Interviewer: A tyrosine sits on a strand at the centre of this site. The target is an adenylyltransferase/cytidyltransferase family protein from Enterobacterales, and the binder is an antibody Fv, numbered sequentially along each chain.

Target: MIIGYTSGIFDLFHQGHKNYLLACKELCDFLIVGVDSNYRAKILKGDTRPIDDISTRLKSVSVYCDYAFEKIEQSGVYINKYHPEVFFRSRDNIMNAHKINNKTIYIPYTEGVSTTMLISQRFILN

Starting design: VH: QVELVQSGAEVKKPGESLKISCKGSGYTFEDYAHGWVRQAPGKGLEWMGIIYSYDSGARYSPSFQGQVTISADKSISTAYLQWSSLKASDTAMYYCARHLGQFTFGALAYWGQGTLVTVSS VL: DIALTQPASVSGSPGQSITISCTGTSSGKVKLPLASWYQQHPGKAPKLMIYEFSTRPSGVSNRFSGSKSGNTASLTISGLQAEDEADYYCSSQTASGRTSVFGGGTKLTVL

What surrounds that tyrosine?

Designer: Target Tyr67 and nearby Tyr82 meet light-chain Leu34 and Glu52, while heavy-chain Phe103 lies against a target helix. All structures and binding effects here are computed, and would need experiments to confirm them.

Interviewer: What do light-chain T94W and A95Y do in CDR-L3?

Designer: The mutant is predicted to bind more weakly. Thr94 grazes target Phe30, and Ala95 rests against target Met1. Aromatic rings may be too bulky here, but the mutant cannot be placed reliably, so its contacts are unknown.

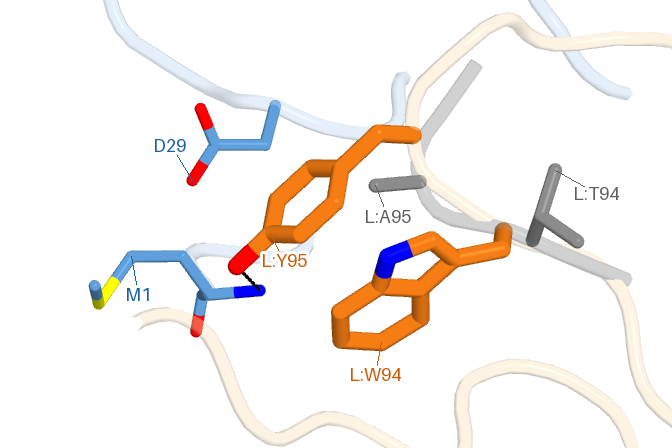
Light-chain T94W and A95Y near target Met1 and Asp29, with old side chains gray, new ones orange and target residues blue. Each close-up shows one of several predicted models, with close polar atoms joined by dashes; the text counts only contacts that most of the models share.

Interviewer: And heavy-chain F103D in CDR-H3, with light-chain F53W in CDR-L2?

Designer: This pair is also predicted to bind more weakly. Phe103 covers target Ser55, Leu58 and Lys59, and Phe53 meets target Tyr82. A short, charged aspartate probably cannot replace a ring's packing, though the new arrangement is uncertain and either mutation could contribute.

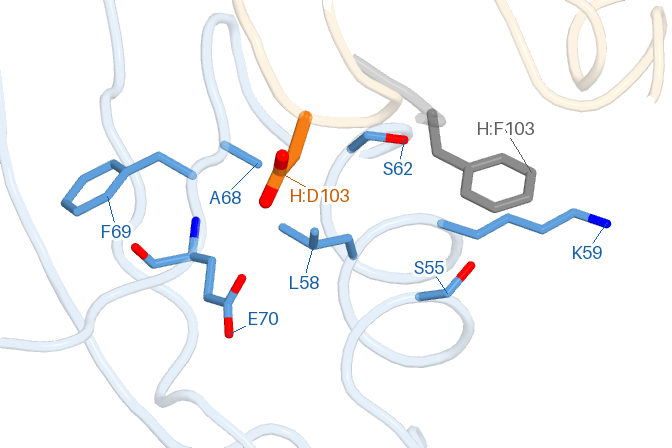
Heavy-chain F103D overlaid on the parent pose, near target Ser55, Leu58 and Lys59.

Interviewer: What about heavy-chain G101Q with light-chain L34I?

Designer: That mutant is predicted to bind more tightly and becomes the parent sequence. In CDR-L1, Ile34 keeps leucine's contacts with target Tyr67 and Tyr82 and adds Phe30, suggesting that its branching suits this aromatic patch. Gln101 brushes target Ala68, Phe69 and Glu70, where glycine has no stable contact. Heavy-chain Phe105 and light-chain Ala95 lose their packing against target Asp66 and Met1, respectively.

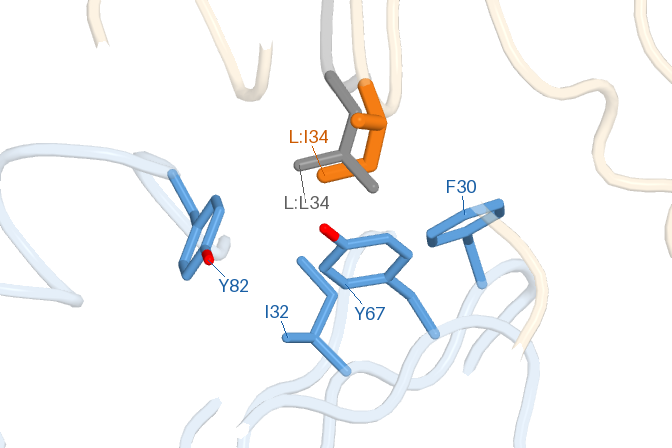
Light-chain L34I among target Phe30, Ile32, Tyr67 and Tyr82.

Interviewer: How do heavy-chain Q101Y and F103D fare?

Designer: They are predicted to make it bind much more weakly. Gln101's contacts are marginal, but Phe103 lies against target Ser55 and Lys59. Losing that ring is a plausible cause, although there is no dependable structure to check.

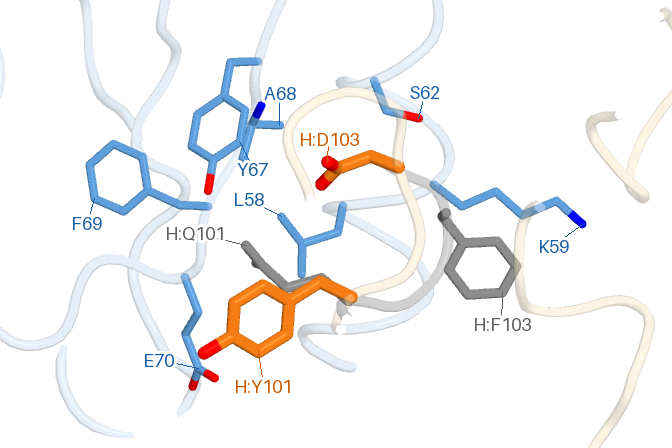
Heavy-chain Q101Y and F103D overlaid on the parent pose, near target Lys59, Tyr67 and Ala68.

Interviewer: And heavy-chain Q101Y with T104F?

Designer: Again, the mutant is predicted to bind much more weakly, with its position unresolved. Thr104 hydrogen-bonds to the backbone of target Ala68, and large rings may crowd the loop's approach to that strand.

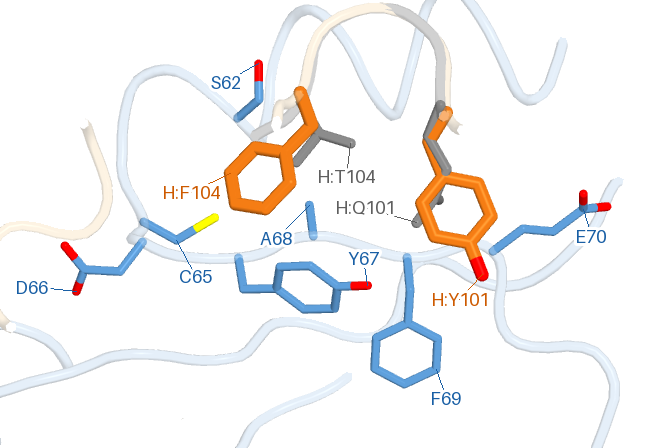
Heavy-chain Q101Y and T104F beside target Tyr67, Ala68 and Phe69.

Interviewer: What happens with heavy-chain Q102N and light-chain Q93W?

Designer: The antibody is predicted to bind much more weakly. Gln102 only skims target Ser55, whereas Gln93 contacts target Phe30 and hydrogen-bonds to the Asp66 backbone. Tryptophan may not fit there, but the new contacts are unclear.

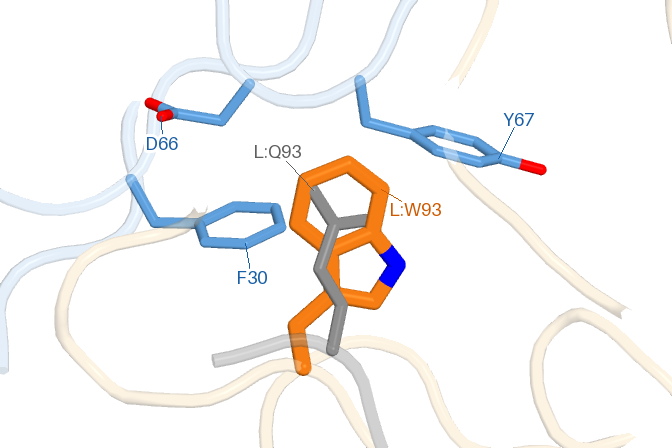
Light-chain Q93W near target Phe30, Asp66 and Tyr67.

Interviewer: How about heavy-chain F103S with light-chain R98M?

Designer: This one is predicted to bind much more weakly and has no trustworthy placement. Serine lacks the ring that covers the target helix, and methionine cannot reproduce Arg98's hydrogen bonds to the backbone of target Ser62 and Cys65. Either loss could matter.

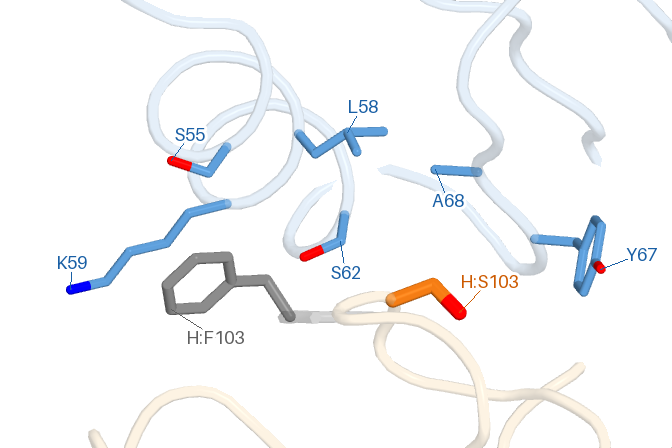
Heavy-chain F103S overlaid on the parent pose, near target Ser55, Lys59 and Ser62.

Interviewer: And heavy-chain G106M with light-chain L32F?

Designer: The mutant is predicted to bind more weakly. Gly106 just reaches target Tyr67, and Leu32 grazes target Met1 and Ile3. Such faint contacts do not explain the result, and the new geometry is uncertain.

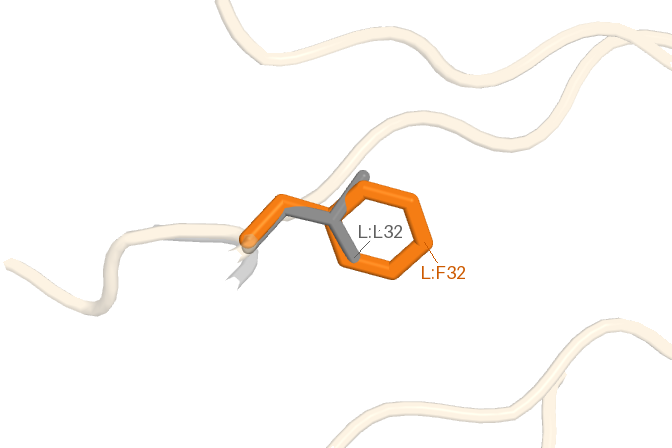
Light-chain L32F, with no target residue close enough to draw.

Interviewer: What do heavy-chain F103E and light-chain T94S give?

Designer: A mutant predicted to bind much more weakly, without a reliable pose. Thr94 hardly reaches target Phe30, so replacing Phe103's ring with a charge seems the likelier cause, even with target Lys59 nearby.

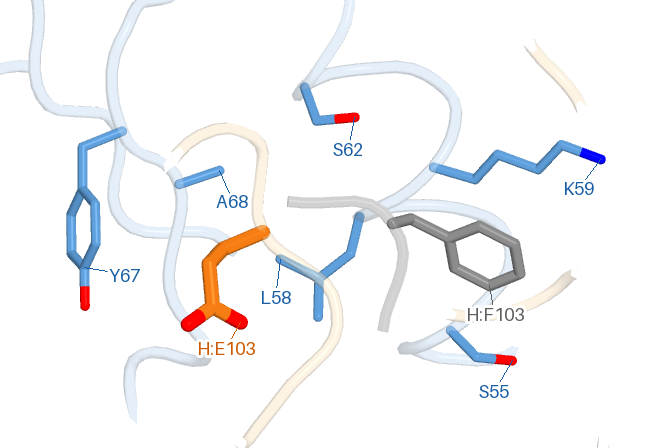
Heavy-chain F103E overlaid on the parent pose, near target Ser55, Leu58 and Lys59.

Interviewer: And heavy-chain Q102Y with light-chain I34D?

Designer: That combination is predicted to bind much more weakly. Gln102 is peripheral, but Ile34 nestles among target Phe30, Tyr67 and Tyr82. Burying a charge there is probably costly, although the mutant's contacts cannot be assigned.

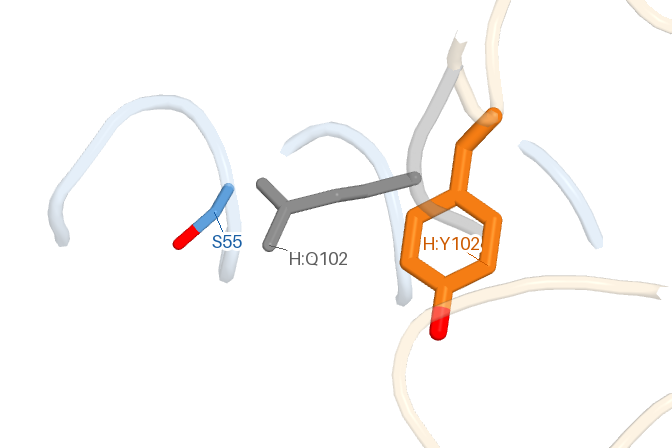
Heavy-chain Q102Y overlaid on the parent pose, near target Ser55.

Interviewer: What about light-chain F53N and S96N?

Designer: This mutant is predicted to bind more tightly, so both mutations join the parent sequence. Phe53 by now only brushes target Lys81 and Tyr82, whereas Asn53 hydrogen-bonds to the Lys81 backbone. A small amide may suit that edge better than an underused ring. Neither residue at 96 makes steady contact.

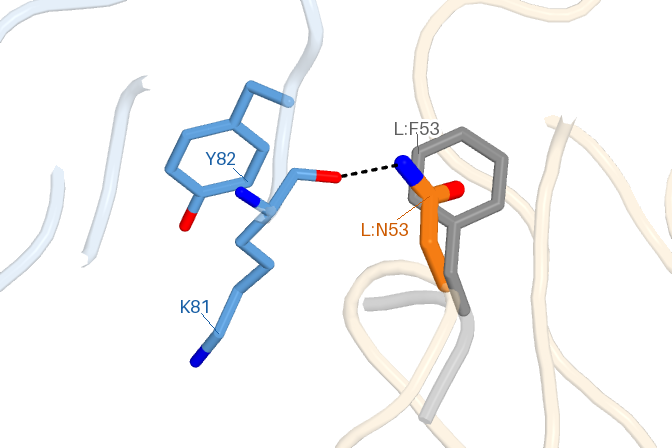
Light-chain F53N beside target Lys81 and Tyr82.

Interviewer: How do light-chain K31R and I34F compare?

Designer: The result is predicted to bind more weakly. Arginine keeps lysine's contact with target Met1, and Phe34, like Ile34 in this parent, meets target Phe30, Ile32, Tyr67 and Tyr82. However, light-chain Gln93 loses its hydrogen bond to the target Asp66 backbone, perhaps because the larger ring shifts its neighbours.

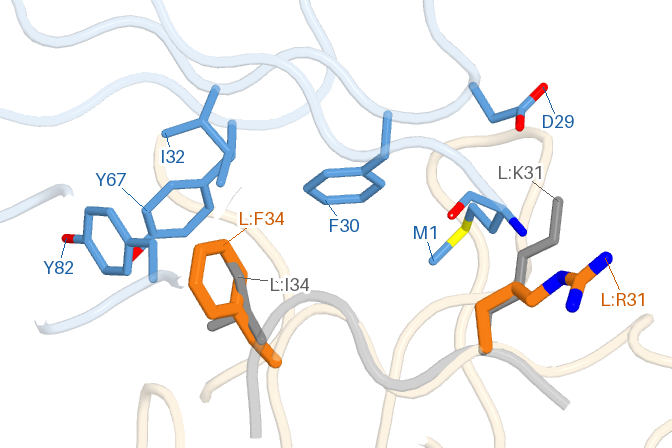
Light-chain K31R and I34F with target Met1, Phe30, Tyr67 and Tyr82.

Interviewer: And heavy-chain F105V with light-chain Q93P?

Designer: This pair is predicted to bind much more tightly and is carried forward. Val105 grazes target Tyr67, as phenylalanine does. Pro93 keeps the contact with target Phe30 but gives up the bond to Asp66. Heavy-chain Gln101 and Thr104 now press against target Tyr67, while heavy-chain Phe103 and light-chain Arg98 lose hydrogen bonds to target Ser62. The smaller side chains may let CDR-H3 settle around the tyrosine, outweighing those losses.

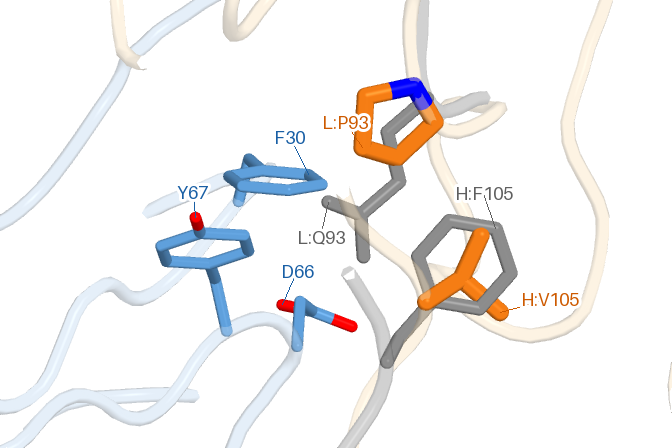
Heavy-chain F105V and light-chain Q93P near target Phe30, Asp66 and Tyr67.

Interviewer: What happens with heavy-chain Q101N and light-chain G97K?

Designer: The mutant is predicted to bind more tightly and becomes the parent sequence. Asn101 keeps glutamine's hydrogen bond to target Tyr67, trading its packing there for a bond to the Ala68 backbone. Lys97 loses glycine's faint contacts with target Phe30 and Asp66. Hydrogen bonds also form from heavy-chain Gln102 to target Ser55, the heavy-chain Phe103 backbone to target Ser62, and light-chain Asn96 to target Lys25. Heavy-chain Thr104 releases target Tyr67 and Ala68, so the gain may reflect a wider rearrangement.

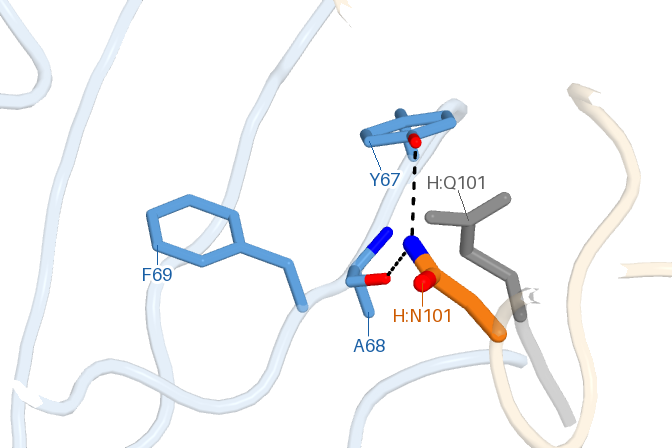
Heavy-chain Q101N beside target Tyr67, Ala68 and Phe69.

Interviewer: And light-chain I34Y with N96G?

Designer: That mutant is predicted to bind much more weakly, with no clear placement. Tyrosine may overfill Ile34's place in the aromatic patch. Asn96 bonds to target Lys25 and, through its backbone, Asp66; glycine removes the amide side chain and may loosen the loop.

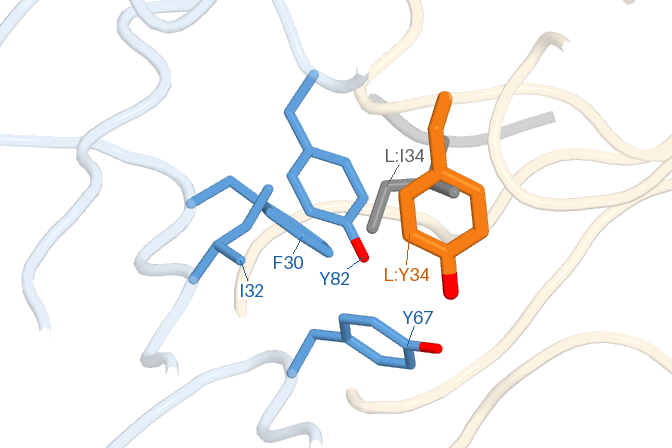
Light-chain I34Y among target Phe30, Ile32, Tyr67 and Tyr82.

Interviewer: Which design is best overall?

Designer: The one carrying heavy-chain G101N and F105V with light-chain L34I, F53N, Q93P, S96N and G97K. It is predicted to bind much more tightly than the start, with a confidently modelled interface.

Final design: VH: QVELVQSGAEVKKPGESLKISCKGSGYTFEDYAHGWVRQAPGKGLEWMGIIYSYDSGARYSPSFQGQVTISADKSISTAYLQWSSLKASDTAMYYCARHLNQFTVGALAYWGQGTLVTVSS VL: DIALTQPASVSGSPGQSITISCTGTSSGKVKLPIASWYQQHPGKAPKLMIYENSTRPSGVSNRFSGSKSGNTASLTISGLQAEDEADYYCSSPTANKRTSVFGGGTKLTVL

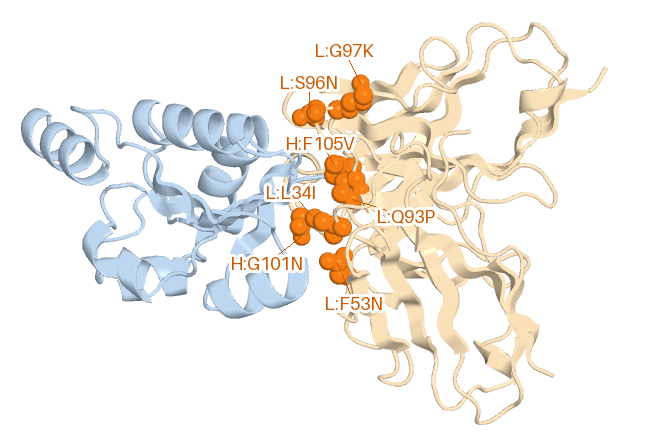
The final complex, with the target pale blue, the binder pale orange and side chains that differ from the start as orange spheres.

Interviewer: So what does this target want from a binder?

Designer: Because the mutations come in pairs, individual preferences are inferences. The predictions favor a medium, branched hydrophobic residue at light-chain 34 against target Phe30, Ile32, Tyr67 and Tyr82, and phenylalanine at heavy-chain 103 against the helix. Light-chain Glu52, never varied, hydrogen-bonds to those tyrosines and forms a salt bridge with target Lys81.

Around these anchors, they favor short amides for hydrogen bonding at heavy-chain 101 and light-chain 53 and 96, and compact residues at heavy-chain 105 and light-chain 93. They disfavor acidic or small polar replacements at heavy-chain 103, aspartate or aromatic rings at light-chain 34, and added aromatic bulk where CDR-H3 and CDR-L3 approach the target.